Target, an MsnO8 family LLM class oxidoreductase from Actinomycetes: MRISLLDRSRTRAGRDEQAALADSVERAVAAEQLGYHRFWVAEHHTVPGIASGAPAVLLAAIGQRTERIRLGSGGVMLPNHRPLVVAEQFLMLEALTPGRIDLGLGRSLGFTAPVREALGRTEASTEDFAAEVGQVRDLLEGTAPLTARPVATEPPPMHLLATGAGLGIAARL

Starting design, a 66-residue minibinder: MRIIRDGDVTTIIIENDDGTYTVIVRVRTPDGTIYTVVYIRDNEDVEIPQVEFDGDDVEIIIPIDN

Backbone model:
């Protein structure tokens, strides 16, 4: 059994959204000292008080401040992205933070129609998601028609996250 | 008391007298091992953890309450 944390870069009382990012980095440093297995960062867009629009960017910052804890996206909402760009970001993370990067993938769309339009994705079928997961896998492994760079000897492991809404805001009452 | 069952994962959420919530996560692995994790949360939208299986290994992902 392993215990991990999921961070959404949520603001705390009396702190702004910029501080929430700095707080996420310090929290990951503390999580490592406390012996947590992995630090997952979420993806959310245009939600007041949540500064988690680019998980790969935050993971890069955390990777430079930690030494051992595993770092992952919990998850990149793949329909909101281009598979090549996701693969490139995570190959870069692996190169910068070797042996510690996990690519968690979810299938959630933006919460509102304006957000979905701004992200360029209004629908995502199960078949579309599966095809795009396969594209990312092939790009990471170097078996796709295009070569994503930097080429990795051991690409980051991929994780399909269990909930359809991902690790986002799905609270149960 | 609220109980959420999802296959081999049972999450129990108990409202405490002080308005906090006790979250109990019980996970049964394929080999029959039972893991139990307990943590406290503040009020509102108590978020249940996510549980990922890799054979008999399990990762319990606790959302941070900021």
């Amino acid at each position: 059994m392993r215990i991990s944390l999921l961070d959404r870069s949520r603001t705390r009382a009396g702190r702004d959204e910029q501080a929430a990012l700095a707080d996420s980095v310090e929290r990951a440093v503390a999580a490592e000292q406390l012996g947590y297995h992995r630090f997952w960062v979420a993806e959310h867009h245009t939600v007041p008080g949540i500064a988690s629009g680019a998980p790969a960017v935050l993971l890069a910052a955390i990777g430079q401040r930690t030494e051992r804890i595993r770092l992952g996206s919990g998850g990149v909402m793949l329909p909101n992205h281009r598979p090549l760009v996701v693969a490139e970001q995570f190959l870069m993370l692996e190169a910068l933070t070797p042996g510690r990067i996990d690519l968690g993938l979810g299938r959630s769309l933006g919460f509102t129609a304006p957000v979905r339009e701004a992200l360029g994705r209004t629908e995502a079928s199960t078949e579309d998601f599966a095809a795009e997961v396969g594209q990312v896998r092939d790009l990471l492994e170097g078996t796709a028609p295009l070569t994503a760079r930097p080429v990795a000897t051991e690409p980051p492991p991929m994780h399909l996250l269990a909930t359809g809404a991902g690790l986002g805001i799905a609270a149960r009452l | 008391m609220r109980i959420i069952r999802d296959g081999d994962v049972t999450t129990i959420i108990i409202e405490n007298d002080d308005g906090t919530y006790t979250v109990i996560v019980r996970v049964r692995t394929p080999d029959g091992t039972i893991y139990t994790v307990v943590y406290i949360r503040d009020n509102e939208d108590v978020e249940i953890p996510q549980v990922e299986f890799d054979g008999d290994d399990v990762e319990i992902i606790i959302p941070i309450d900021n």

The site is built around the target's N-terminal strand. The binder lays its sixth strand alongside it, with V58, I60, I62 and the following loop residue I64 making backbone hydrogen bonds to target R2, S4 and L6. Around this pairing the target offers hydrophobic side chains (M1, I3, L5, L6, W40), several arginines (R2, R8, R10, R12, R27, R38) and a neighbouring stretch from H159 to A170. All structures and effects on binding described here come from computation, not from experiment.

Each mutant is made from, and compared with, the current lead, meaning the best design so far. To begin with, that is the starting design.

The first mutant combines E52D and E59I, and by the model it is less likely to bind. In the current lead, E52 on the fifth strand only grazes target L161, whereas E59 on the sixth hydrogen-bonds to target S4 and W40 and forms a salt bridge with R38. The mutant cannot be placed reliably on the target. An isoleucine side chain can make none of those polar bonds, so E59I is the likelier culprit, although the two edits are not separated.

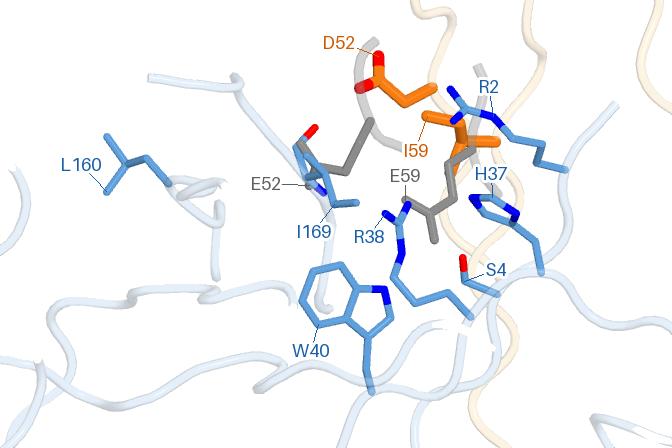
E59I and E52D near target S4, R38 and W40, with old side chains in gray, new ones in orange and target residues in blue. Dashes in these pictures mark polar contacts in a single prediction; a bond that most other predictions lack is treated as absent in the text.

Y35D, E47P and N66Q together also lower the predicted chance of binding. Before the edits, Y35 on the fourth strand rests against target M1, loop residue E47 pairs with target R8, and the C-terminal N66 hydrogen-bonds to target R27 and the backbone of R10. The model gives no dependable arrangement afterwards, and with three separate regions changed, the loss cannot be assigned to one.

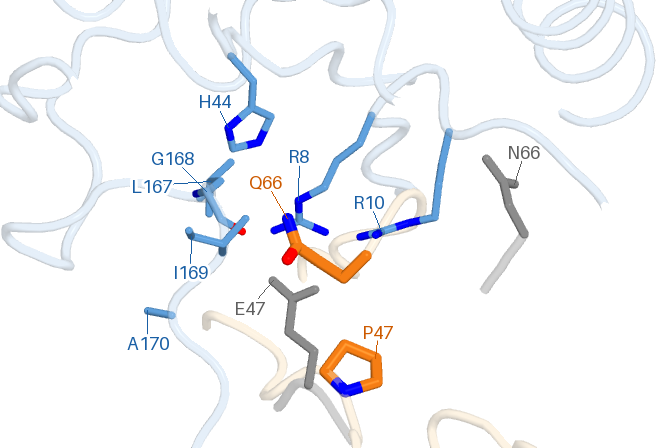
N66Q and E47P, overlaid on the earlier design's pose, with target R8, R10 and L167 to A170.

E44D leaves the modelled likelihood of binding about where it is. This loop position has no lasting contact with the target as either glutamate or aspartate, so shortening the side chain while keeping its charge presumably changes little at the interface.

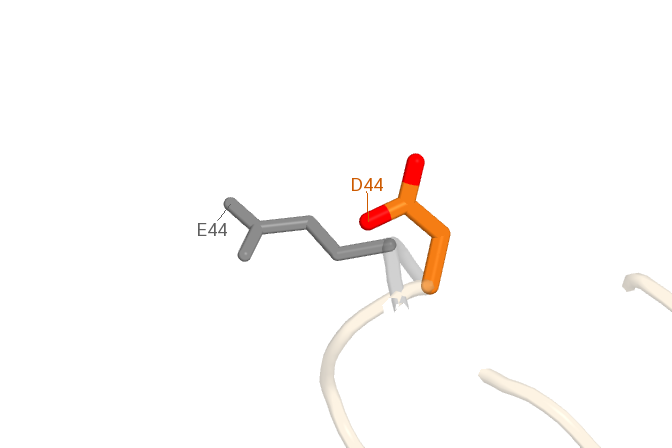
E44D, with no target residue close enough to be drawn.

With E59S and P63V, the model finds binding less likely. P63, on the sixth strand, only brushes target L6 and R8. The mutant's position on the target is uncertain, but serine is uncharged and probably too short to reproduce the bonds from E59 to target S4, R38 and W40. That again casts suspicion on position 59, without clearing the proline edit.

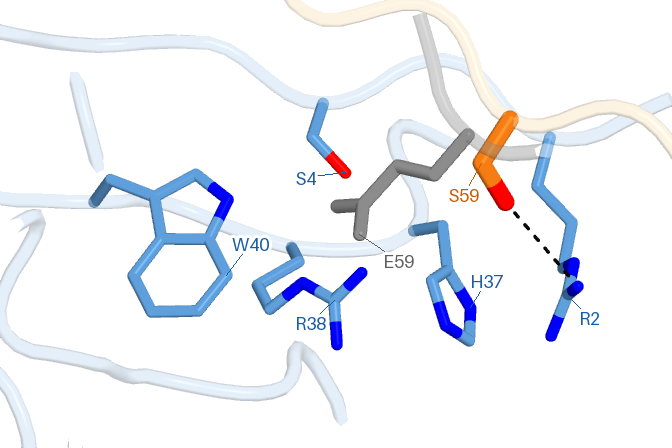
E59S beside target R2, S4, H37, R38 and W40.

The mutant carrying I62M and I64T is about as likely to bind as the current lead, by the model. M62 keeps the isoleucine's contact with target I3 and its backbone bonds to S4 and L6. T64 gives up packing against target L6 and F39, stays against L5, D7 and R27, and adds hydrogen bonds involving D7, R12 and the L6 backbone. The polar gains may offset the lost hydrophobic contact. Edits that only tie, like these, are not carried forward.

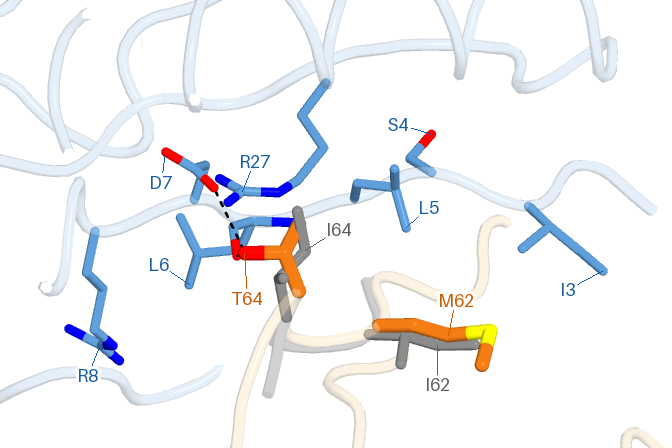
I64T and I62M along target I3 to R8, with R27 also shown.

E47R with Q50N makes no real difference to the predicted odds of binding. R47 lies against target R8, putting like charges together where there was a salt bridge. On the fifth strand, the shorter N50 loses the contact that Q50 has with target L167. Both look like losses on paper, which suggests that neither original contact carries much weight in this design.

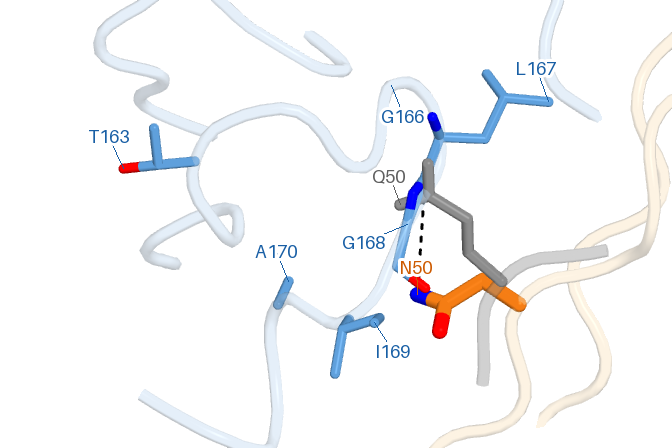
Q50N near target T163 and G166 to A170.

E47K alone comes out about equally likely to bind in the model. The lysine also sits close to the positive charge of target R8, and elsewhere binder V58 loses its packing against target M1. With no second edit to compensate, this is cleaner evidence that position 47 tolerates a charge reversal.

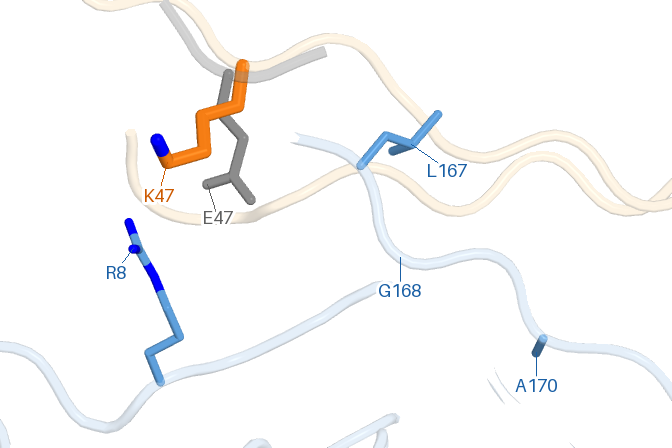
E47K with target R8, L167, G168 and A170.

For E47A, the computed chance of binding is again essentially unchanged. Alanine makes no persistent target contact, while binder D57 picks up a hydrogen bond to the backbone of target M1. Since arginine, lysine and alanine are all tolerated, the salt bridge to target R8 appears dispensable. Ion pairs on loops often contribute little, because water solvates the separated charges well.

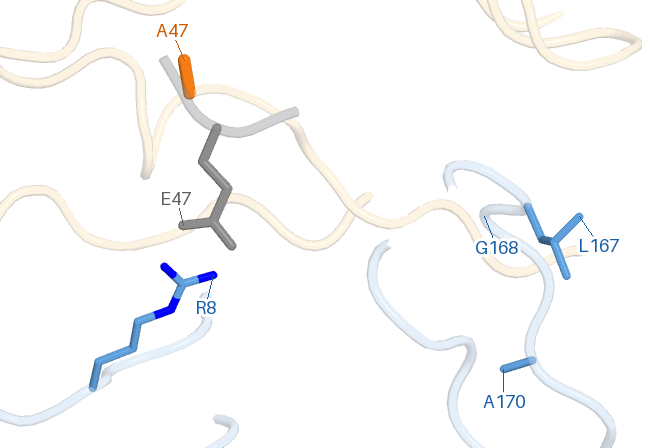
E47A with target R8, L167, G168 and A170.

I62N makes the design less likely to bind, according to the model. I62 lies against target I3 while its backbone pairs with S4 and L6, and no trustworthy complex emerges with asparagine. Given that methionine is tolerated here, the position seems to need a hydrophobic side chain. Asparagine is a poor partner for an isoleucine and is also a weak strand former.

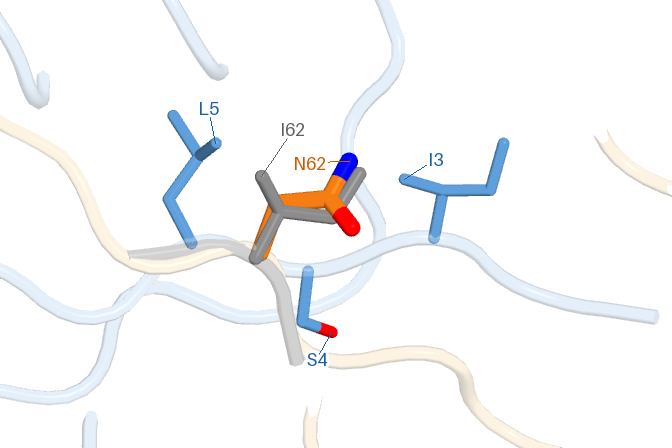
I62N opposite target I3, S4 and L5.

A mutant with the binder edits R2K, D57N and E59R is far less likely to bind, by the model. The binder's own R2, on its first strand, has no stable contact with the target. D57 and E59, however, form salt bridges with target R2 and R38 respectively. The new contacts cannot be read with confidence, but neutralizing one acid and turning the other positive plausibly spoils the charge match with this basic patch.

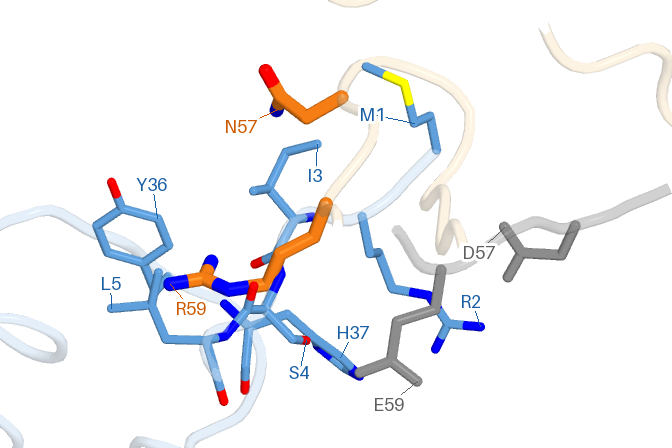
E59R and D57N, overlaid on the earlier design's pose, with target M1 to L5, Y36 and H37.

E59K by itself makes predicted binding far less likely, too. This isolates position 59. Although the model settles on no clear complex, lysine cannot accept hydrogen bonds as glutamate does, and it would bring a positive charge toward target R38. Mutants with a neutral residue here fare worse and those with a positive one far worse, consistent with losing an attraction and then adding a repulsion. Compare E47K, where the same substitution at another salt bridge has little effect.

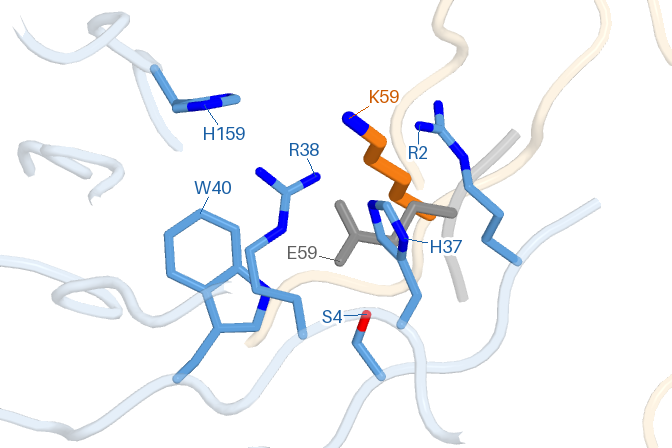
E59K among target R2, S4, H37, R38, W40 and H159.

The model rates I61T neither more nor less likely to bind. I61, on the sixth strand, touches target L6 and W40, while the smaller threonine touches S4 and L5. Binder D57 also gains a hydrogen bond to the target M1 backbone, and E59 gains contact with target R2. Threonine is beta-branched like isoleucine, so it may preserve the strand while trading one set of contacts for another.

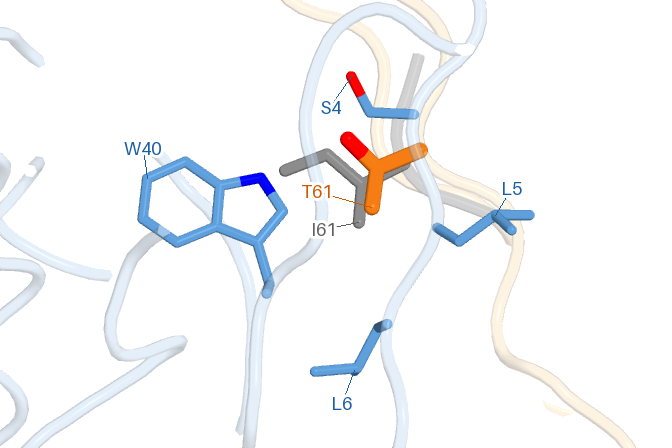
I61T beside target S4, L5, L6 and W40.

V58M plus I60R sharply reduces the modelled likelihood of binding. Both original residues belong to the backbone pairing, with V58 resting on target M1 and I60 on M1 and I3. The mutant has no reliable bound position. A long, charged arginine in that hydrophobic spot is the more obvious problem, though losing a strand-favoring valine may contribute.

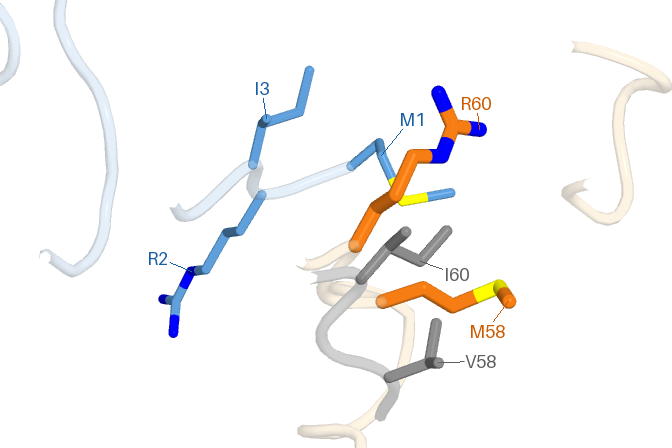
I60R and V58M opposite target M1, R2 and I3.

E52L with I60N is likewise far less likely to bind in the model. E52 has only its glancing contact with target L161 to lose, whereas I60 covers target M1 and I3, and again the new contacts are unresolved. Neither mutant isolates position 60, but both put a polar residue there and both fall a long way, which points to a need for hydrophobic packing.

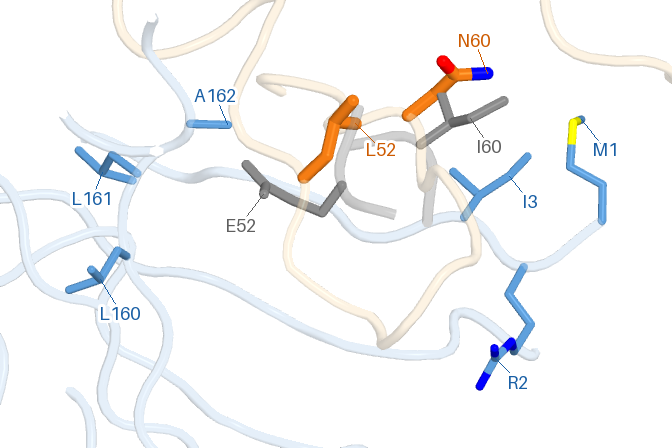
I60N and E52L with target M1 to I3 and L160 to A162.

E52I alone is more likely to bind, by the model, and becomes the current lead. Where glutamate just reaches target L161, isoleucine makes light contact with R38, W40, H159, L161 and A170. Elsewhere, binder D57 gains a hydrogen bond to the target M1 backbone, and E59 comes against target H37. A hydrophobic, strand-favoring residue probably suits this partly aromatic surface better than a carboxylate does. The result also hints that I60N, more than E52L, hurts the previous mutant.

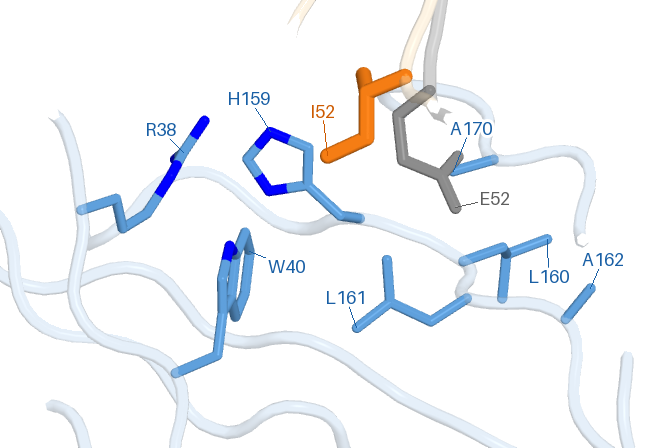
E52I facing target R38, W40, H159 to A162 and A170.

Adding I48L and I64V raises the predicted chance of binding, so both join E52I in the current lead. At loop position 48, contact shifts from target G166 to L167. V64 no longer reaches target F39, but keeps its packing against L5, L6, D7 and R27 and its backbone bond to L6. Binder N66 loses its hydrogen bond to the target R10 backbone. Leucine against leucine may be a better hydrophobic match, but the contacts do not clearly explain the gain, and neither edit is tested alone.

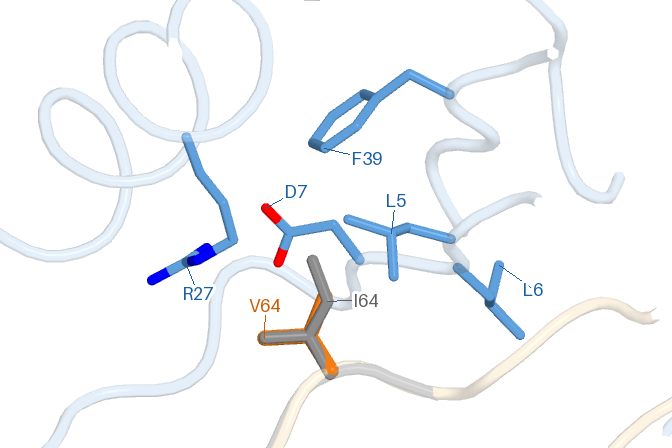
I64V with target L5, L6, D7, R27 and F39.

Y35R with L48F is less likely to bind than that lead, by the model, and is dropped. R35 still lies against target M1, while F48 touches target G166 in place of L167. The salt bridge from binder E47 to target R8 disappears, and binder R41 ends up near that same arginine. Similar charge changes near target R8 are tolerated in the position 47 mutants, so the lost L167 contact or a charge beside M1 may matter more.

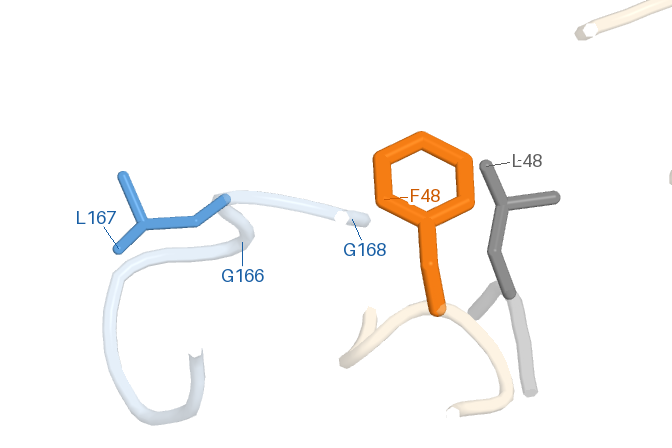
L48F beside target G166, L167 and G168.

Y35H, D42E and D65P together make binding more likely in the model, and all three are kept. H35 retains the contact with target M1, loop position 42 has no settled target contact before or after, and P65 keeps the backbone hydrogen bond to target R12. The gains appear elsewhere: binder I52 now packs against target W40 and H159, and N66 hydrogen-bonds to target R10. Proline may stiffen the binder's tail, but the edited residues' own contacts do not explain the result or single out one edit.

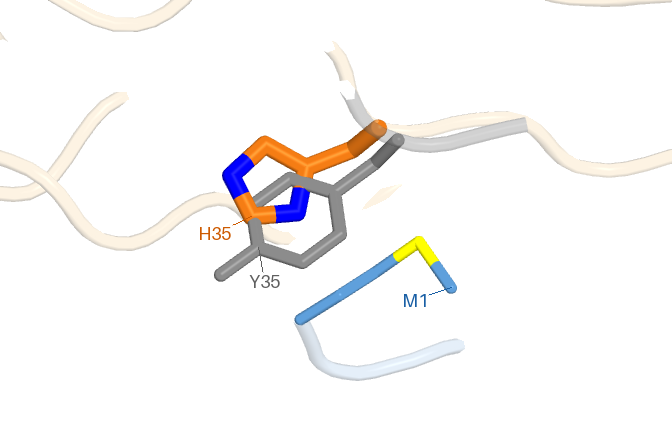
Y35H next to target M1.

That mutant is the best design overall. It carries Y35H, D42E, I48L, E52I, I64V and D65P, and by the model it is far more likely to bind than the starting design, with a confidently predicted interface.

Its sequence is: MRIIRDGDVTTIIIENDDGTYTVIVRVRTPDGTIHTVVYIRENEDVELPQVIFDGDDVEIIIPVPN

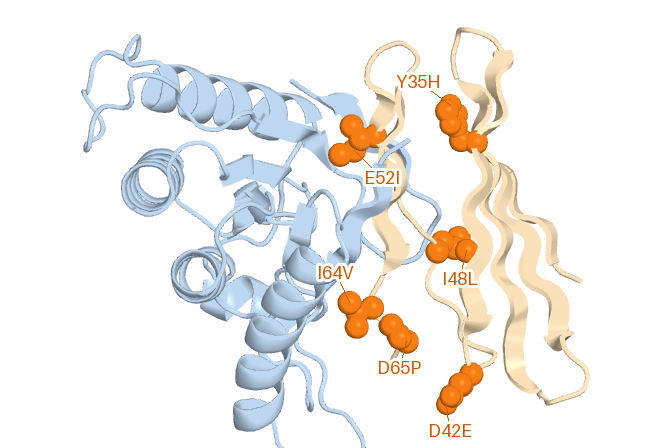
The whole final complex, with the target in pale blue, the binder in pale orange and the side chains that differ from the start as orange spheres.

For this target, the predictions favor a binder strand that pairs its backbone with target R2, S4 and L6 through positions 58, 60, 62 and 64. They favor hydrophobic side chains toward target M1 and I3: valine at 58, isoleucine at 60, and isoleucine or methionine at 62. The clearest polar preference is glutamate at binder 59, meeting target S4, R38 and W40. In the best design, binder D54 and D57 also pair with target R2, though neither is tested alone.

Beside that strand, the predictions favor isoleucine at binder 52, against target W40, H159 and A170. The best design extends this second patch with backbone bonds from V51 to target G168 and A170, and with L48 against target G166 and L167. Binder H35, E42, L48, V64 and P65 are supported only as parts of combinations. There is more freedom at binder 44 and 47, and threonine is tolerated at 61 and 64. The things to avoid, by the model, are losing the acid at 59, above all to a positive residue, and putting polar or charged side chains at 60 or 62.